Side-chain replacements in a nanobody designed against a bacterial HepT-like protein

The target, a bacterial HepT-like domain-containing protein, has the sequence MTEYEEYQTAEKQAMERTLELLSKGLSRESKEELDYAGIATYLHNLYGGVENILKHTLKNCGVRITPSETWHKELLIGAVKHRIVSESLADQLRDYLKFRHFFIHGYGFMLEPELLMPLAEKARLVFGQFFEEIKLYISKPRKE

The starting nanobody has the sequence EVQLVESGGGLVQAGGSLRLSCVASGIDIDDSVLAWYRQPPGNERDWVATILSGITAYADSVKGRFTVSRDNAKNTLYLQMNSLEPEDTATYYCWDGITRIWGQGTLVTVSS

Predicted starting complex, target first:
Amino acid sequence: MTEYEEYQTAEKQAMERTLELLSKGLSRESKEELDYAGIATYLHNLYGGVENILKHTLKNCGVRITPSETWHKELLIGAVKHRIVSESLADQLRDYLKFRHFFIHGYGFMLEPELLMPLAEKARLVFGQFFEEIKLYISKPRKE
Amino acid sequence: EVQLVESGGGLVQAGGSLRLSCVASGIDIDDSVLAWYRQPPGNERDWVATILSGITAYADSVKGRFTVSRDNAKNTLYLQMNSLEPEDTATYYCWDGITRIWGQGTLVTVSS
Repeated sequence: MTEYEEYQTAEKQAMERTLELLSKGLSRESKEELDYAGIATYLHNLYGGVENILKHTLKNCGVRITPSETWHKELLIGAVKHRIVSESLADQLRDYLKFRHFFIHGYGFMLEPELLMPLAEKARLVFGQFFEEIKLYISKPRKE
Repeated sequence: EVQLVESGGGLVQAGGSLRLSCVASGIDIDDSVLAWYRQPPGNERDWVATILSGITAYADSVKGRFTVSRDNAKNTLYLQMNSLEPEDTATYYCWDGITRIWGQGTLVTVSS
């Protein structure tokens, strides 16, 4: 197993554990402010994992990652351009990017359940799709 | 530079409607989390509504009466206010949750 494949596997495993914790948080009958903070933290960590995988995938393809103030958005654009993820999946991932930026710069009361829960409830589907599209991309013959 | 400019405020009778606009420059609103706040005379600034893509949330006091929306082509956030009450009298502010920039505000006065 290559160093690249080991990195991708380790990151995926960390994200899968995070999805398990998220599922447990979602299944609680009565949720308090601390439960929502935990859910928000899991979503934050999951998107961080997406960025780590995409950065590593693009670097492995020889794609130059240029630092900029908009690099988070440019990372998703680059992933679509290089067919690492579909445009449809990237559109869904952008909602988690916006959430992550908002969570980093906001206070707890700004994380209303009506905003948080739609993202949290579809997370397993969206990040599961991400794993499938990465798996398909890695399995393709590579071009120098 | 990021700027948010509210408009559409004015005097309206109870039961009436108004639509507020917030035109953004220096950011793409499609990449942001946007909100409306209001400050009643002599009071603190209160949260009204937030929009993240197609997901919206509202303060209990305005649910069913107010609708937040956006037009990405015009880079504009809207607040449709229906069934207005005197208690809705306030200066309304647009806020960008990513940059933490406030607009200057637009005054809404609801008379009985």

The site is largely helical. The target's K73, R94 and K98 form a basic patch facing the nanobody's CDR1, its D95, L115, P118 and L119 meet CDR2, and its H101 and F102 meet CDR3. Residues are numbered sequentially along each chain, not by an antibody scheme. Every structure and binding effect described here is predicted by computation rather than measured. All replacements are in the nanobody, and each mutant is compared with the parent sequence, the best design up to that point.

The first mutant changes S to Y at position 53, I to T at 55 and Y to F at 58. S53 hydrogen-bonds to target D95 and K98, I55 lies against target L115, P118 and L119, and Y58 grazes target E114. The combination is computed to be unfavorable and is dropped. Y53 rests on target R94, D95 and K98, while T55 trades its hydrophobic contacts for a hydrogen bond to D95, probably a poor exchange.

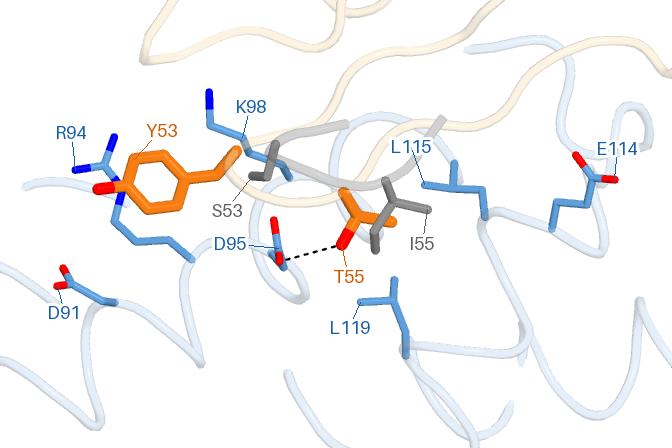
Replacements I to T at 55 and S to Y at 53 near target D95, K98 and L119, with old side chains gray, new ones orange and target residues blue. Here and below, any dashes link polar atoms that lie close in one sampled model; the text goes by what most predictions agree on, which may be fewer bonds.

The second changes S to T at position 53, G to V at 54, I to L at 55 and I to Y at 98. S53 and I55 sit as before, G54 has no lasting contact, and I98 touches target H101 and F102. By the model, this mutant is more likely to bind, and it becomes the parent sequence. T53 keeps a hydrogen bond to target K98 and reaches D91 and R94, V54 covers target D91 and Q92, and L55 stays on target P118 and L119. The backbone of all three bonds to target D95, and Y98 keeps the contacts of I98. A closer CDR2 fit may explain the gain, though no replacement is isolated.

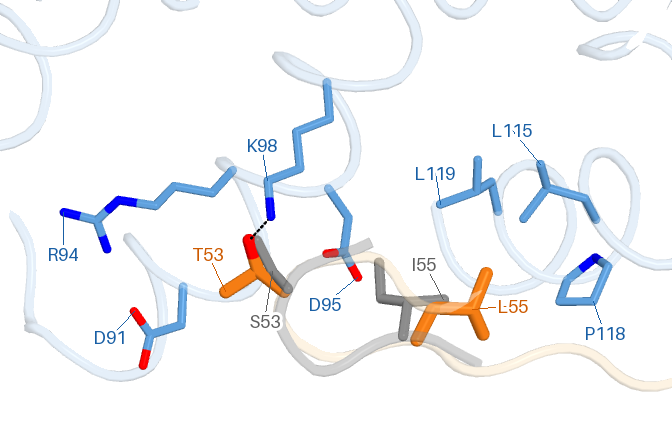
Replacements I to L at 55 and S to T at 53 near target R94, D95 and L119, with the old binder laid onto the new pose.

Next come V to I at position 33, which touches target K98, and A to T at 57, which touches target L115. The pair is computed to be favorable and is carried forward. I33 reaches target F102 as well as K98, and T57 moves onto target P118. The slightly larger side chains plausibly fill spare room.

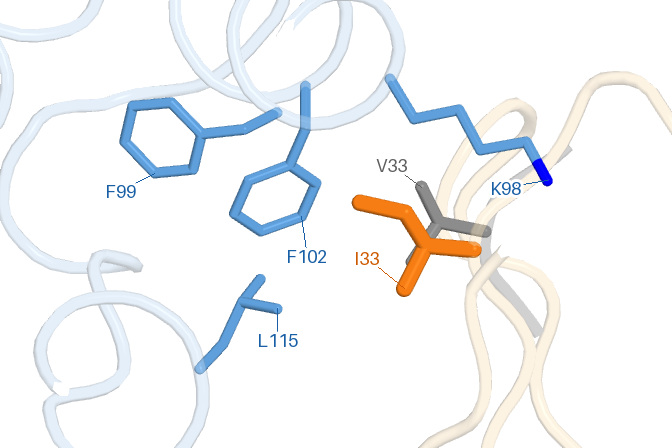
Replacement V to I at 33 beside target K98 and F102.

Another mutant changes S to E at position 32, G to M at 97 and T to R at 99. S32 has a backbone hydrogen bond to target K98, G97 grazes target F102, and T99 has no stable contact. The model finds binding more likely, so this is the new parent sequence. E32 keeps the backbone bond and R99 stays uninvolved. M97 settles on target F102, which I33 leaves, and the nanobody's Y98 gains packing on target K98 and a hydrogen bond to its backbone. Better burial of the F102 ring may be the cause.

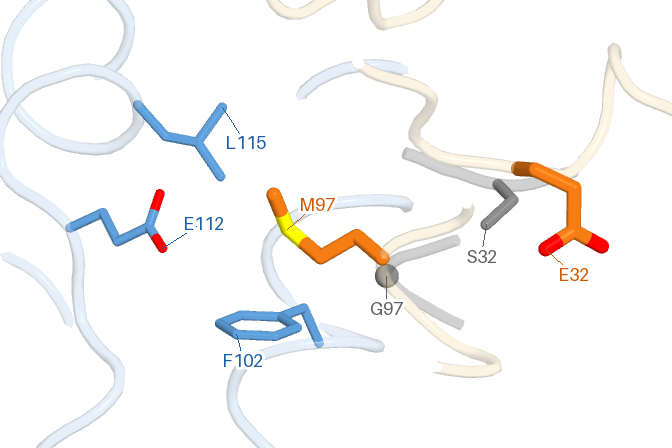
Replacements G to M at 97 and S to E at 32, with target F102, E112 and L115.

D to T at position 28, D to L at 30, I to G at 33 and T to F at 53 follow. D28 has no steady partner, D30 forms a salt bridge with target R94, I33 touches target K98, and T53 hydrogen-bonds to K98. The set is computed to be strongly unfavorable and is discarded. L30 cannot form the bridge, G33 loses contact, and F53 lies against target K98 without the hydrogen bond. Any of these losses could contribute.

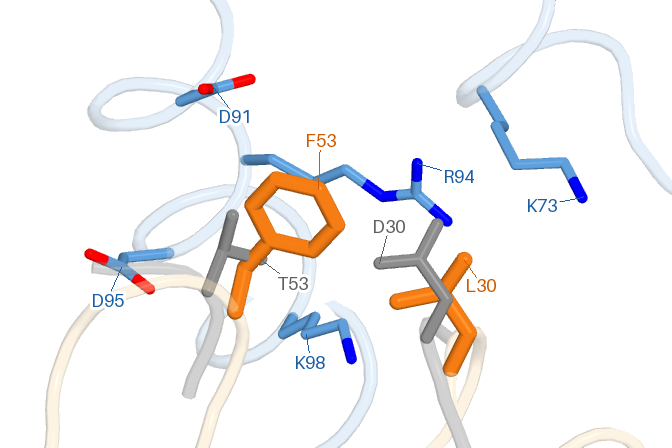
Replacements T to F at 53 and D to L at 30 near target R94, D95 and K98.

The sixth mutant changes V to T at position 54, on target D91 and Q92, and M to P at 97, on target F102. It is much less likely to bind, by the model, and the parent sequence stands. T54 adds a hydrogen bond to target D95, but P97 only brushes F102, and the nanobody's D30 and D31 both lose their bridges to target R94. Those distant losses suggest a shifted pose.

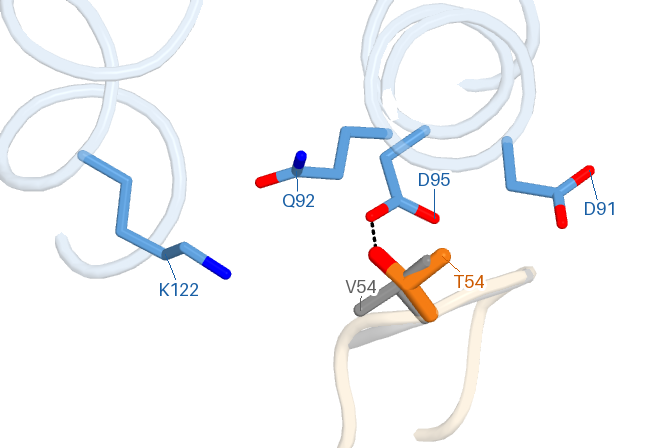
Replacement V to T at 54 among target D91, Q92 and D95.

D to A at position 30 is then paired with D to Q at 31. Both aspartates form salt bridges with target R94, and D31 also with target K73. The computed effect is very unfavorable, and neither is kept. A30 retains only a backbone bond to target K98, and Q31 hydrogen-bonds to target K73. With only these two positions changed, the mutant gives good reason to infer that the basic patch needs negative charge opposite it.

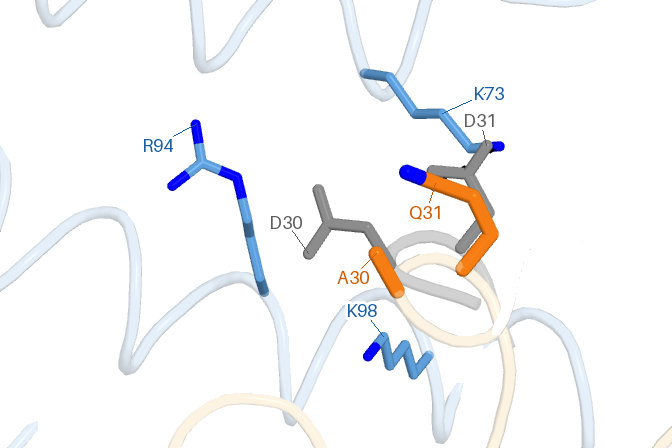
Replacements D to Q at 31 and D to A at 30 facing target K73, R94 and K98.

The eighth mutant changes E to T at position 32, T to S at 53, V to G at 54 and M to L at 97. E32 and T53 bond to target K98, V54 covers target D91 and Q92, and M97 lies on target F102. Binding becomes far less likely in the model, and the mutant is set aside. T32 and L97 preserve the old contacts, but S53 and G54 give up target D91 and Q92, and the nanobody's D31 loses its bridge to target R94. The smaller CDR2 side chains probably leave a looser fit.

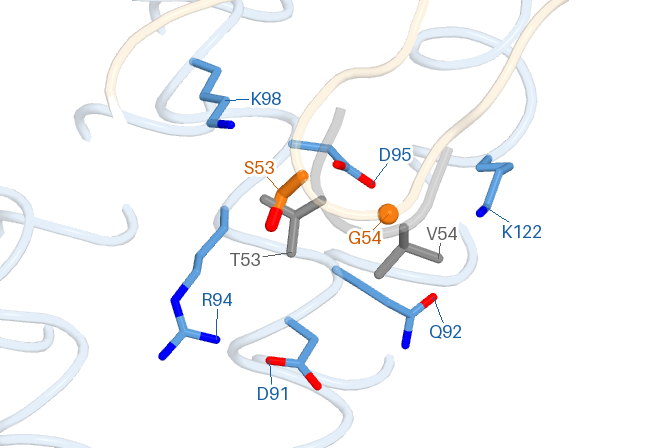
Replacements T to S at 53 and V to G at 54 near target D91, Q92 and D95.

The ninth combines D to Q at position 31, L to Y at 52, T to A at 53 and Y to F at 98. D31 bridges target K73 and R94, L52 nestles among target D95, K98, L115 and L119, and T53 and Y98 hydrogen-bond to target K98. This is computed to be highly unfavorable and is rejected. No reliable pose emerges, so crowding by Y52 and the loss of polar groups are only conjectures.

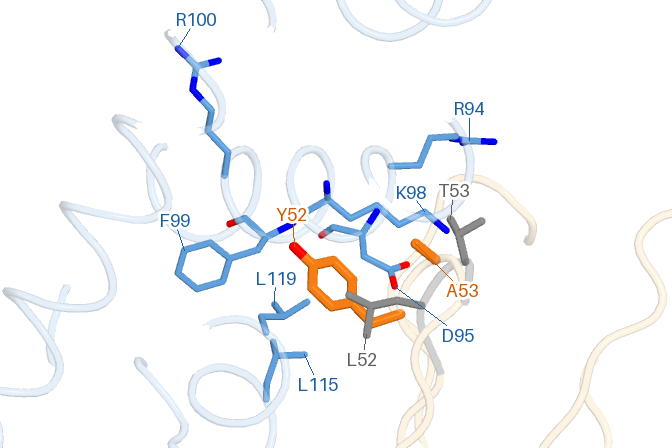
Replacements L to Y at 52 and T to A at 53 near target D95, K98 and L115, with the mutant laid onto the parent's pose.

D to E at position 30, L to V at 52 and L to I at 55 come next. D30 bridges target R94, L52 reaches target L115 and L119, and L55 touches target P118 and L119. The model makes this mutant much less likely to bind, leaving the parent sequence in place. E30 keeps its charge yet loses the bridge, and the shorter V52 loses both target leucines, although I55 adds contact with target K122. Side-chain length appears to matter even when chemistry is conserved.

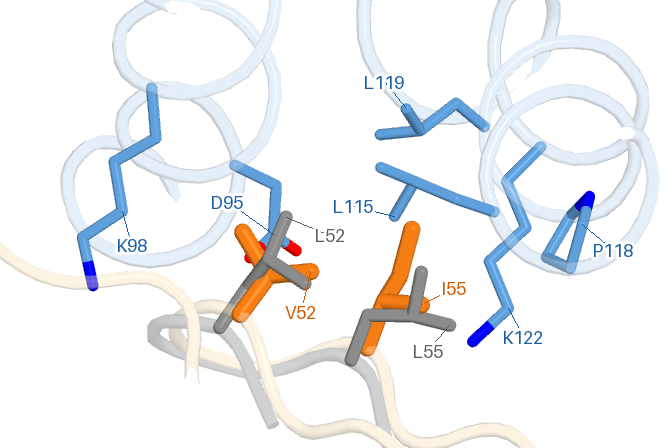
Replacements L to I at 55 and L to V at 52 near target D95, L115 and L119.

The eleventh mutant changes D to N at position 28, D to L at 31, E to L at 32 and Y to F at 98. D28 is free, D31 bridges target K73 and R94, E32 bonds to target K98, and Y98 spans target K98, H101 and F102. These are computed to be markedly unfavorable and are not retained. L31 and L32 merely skim target K98, the nanobody's D30 loses R94, and F98, lacking the hydroxyl, holds only target F102. Polar anchoring seems to weaken in both loops.

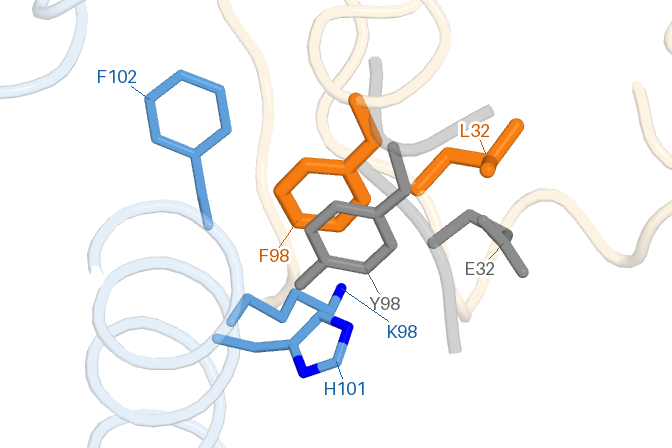
Replacements Y to F at 98 and E to L at 32, with target K98, H101 and F102.

L to N at position 52, V to I at 54 and Y to A at 98 alter the residues lying on target L115 and L119, on D91 and Q92, and on H101 and F102, respectively. By the model, binding is far less likely, and the mutant is dropped. Its placement is uncertain, but N52 and A98 both remove nonpolar surface, a plausible cost.

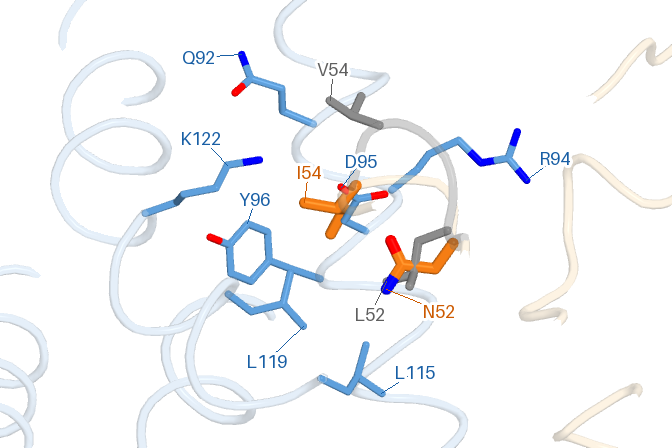
Replacements V to I at 54 and L to N at 52 near target Q92, D95 and L119, with the mutant laid onto the parent's pose.

The thirteenth pairs E to K at position 32, whose backbone bonds to target K98, with L to F at 55, on target P118 and L119. The pair is computed to be strongly unfavorable and is discarded. The model finds no dependable pose. K32 may be repelled by the basic patch, or F55 may be too bulky.

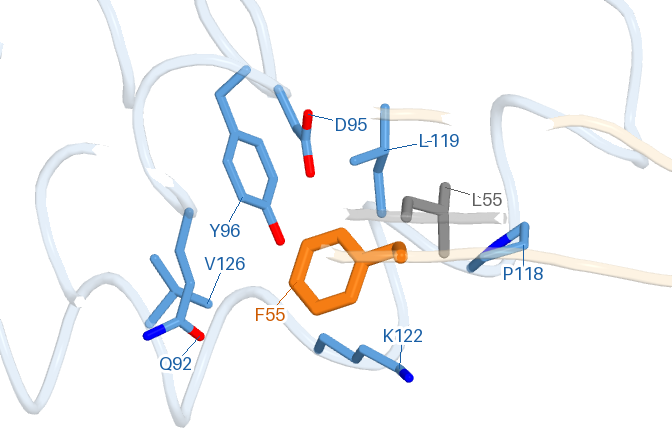
Replacement L to F at 55 near target P118, L119 and K122.

I to L at position 33, T to D at 57 and M to D at 97 change residues touching target K98, P118 and F102, respectively. This mutant is much less likely to bind, by the model, and is not adopted. There is no trustworthy pose to read, though aspartates would be costly to bury against proline and phenylalanine.

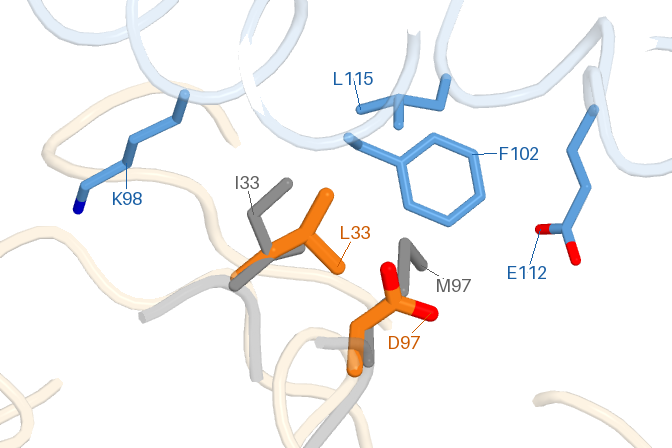
Replacements M to D at 97 and I to L at 33 near target K98 and F102, with the mutant laid onto the parent's pose.

The fifteenth changes L to Q at position 55, on target P118 and L119, and R to Y at 100, on target M110. The computed result is very unfavorable, and the parent sequence remains. Y100 still touches M110, while Q55 loses L119 and hydrogen-bonds to target K122. As with T55, a polar bond seems a weak substitute for hydrophobic contact, although these modest changes do not fully explain so large a drop.

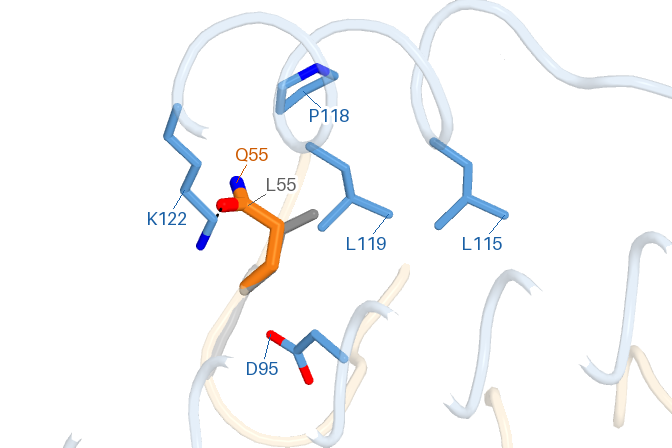
Replacement L to Q at 55 near target P118, L119 and K122.

The sixteenth makes D to N at position 28, L to G at 52, T to I at 57 and Y to W at 98. D28 has no partner, L52 sits between target K98 and L119, T57 meets target P118, and Y98 bonds to the backbone of target K98. The model rates binding far less likely, and the set is rejected. The pose is unresolved, but G52 would leave a cavity and W98 lacks the tyrosine hydroxyl.

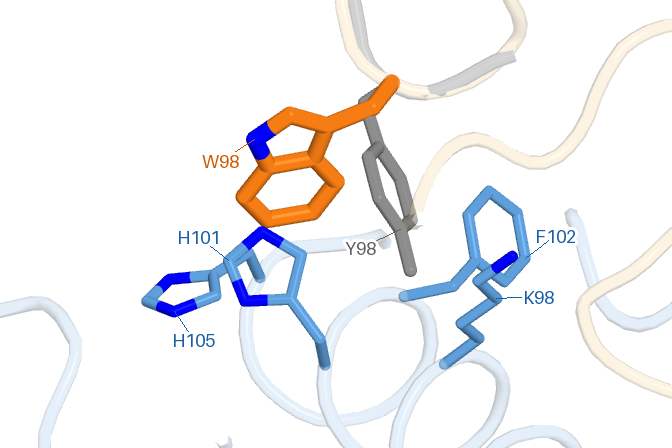
Replacement Y to W at 98 near target K98, H101 and F102, with the mutant laid onto the parent's pose.

A further mutant changes D to E at position 31, E to I at 32, L to R at 52 and T to Y at 57. These residues meet target K73 and R94, K98, L115 and L119, and P118, respectively. It is computed to be highly unfavorable and is dropped. No credible pose results, perhaps because R52 brings a long, positive side chain next to target K98 and the leucines.

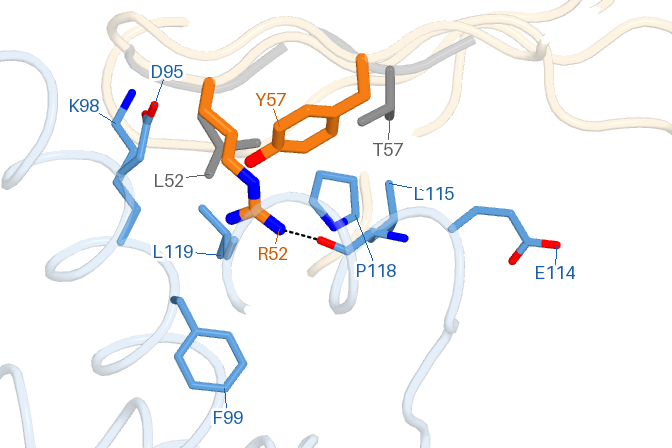
Replacements L to R at 52 and T to Y at 57 near target D95, K98, L115 and P118.

The best design is therefore the fourth mutant, which also carries the replacements of the second and third. It has a confidently modelled interface and is predicted to be far more likely to bind than the starting nanobody. Its sequence is EVQLVESGGGLVQAGGSLRLSCVASGIDIDDEILAWYRQPPGNERDWVATILTVLTTYADSVKGRFTVSRDNAKNTLYLQMNSLEPEDTATYYCWDMYRRIWGQGTLVTVSS

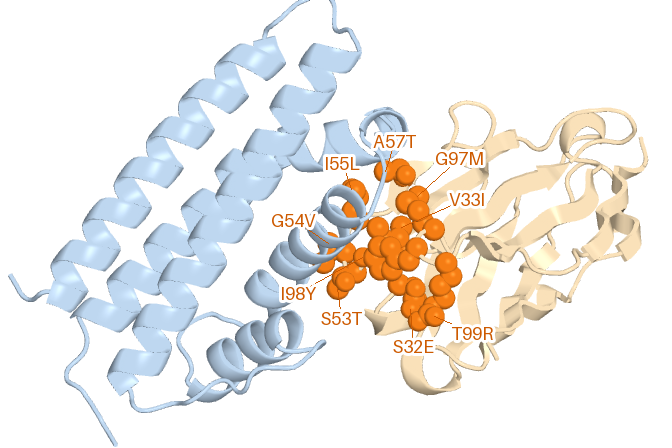
The final complex, with the target pale blue, the nanobody pale orange and side chains that differ from the start as orange spheres.

Because replacements always come in groups, the preferences at single positions are inferences. The predictions favor aspartates at nanobody positions 30 and 31, facing target K73 and R94. In CDR2 they favor leucines at 52 and 55 against the target's L115, P118 and L119 patch, with compact, branched T53 and V54 over target D91 and a backbone free to hydrogen-bond to target D95. Around target K98, H101 and F102 they favor nonpolar I33 and M97, and a tyrosine at 98 that can both pack and hydrogen-bond. They argue against removing negative charge from positions 30 to 32, changing the size or polarity of L52, trading hydrophobic contact at 55 for a polar bond, and placing proline or aspartate at 97.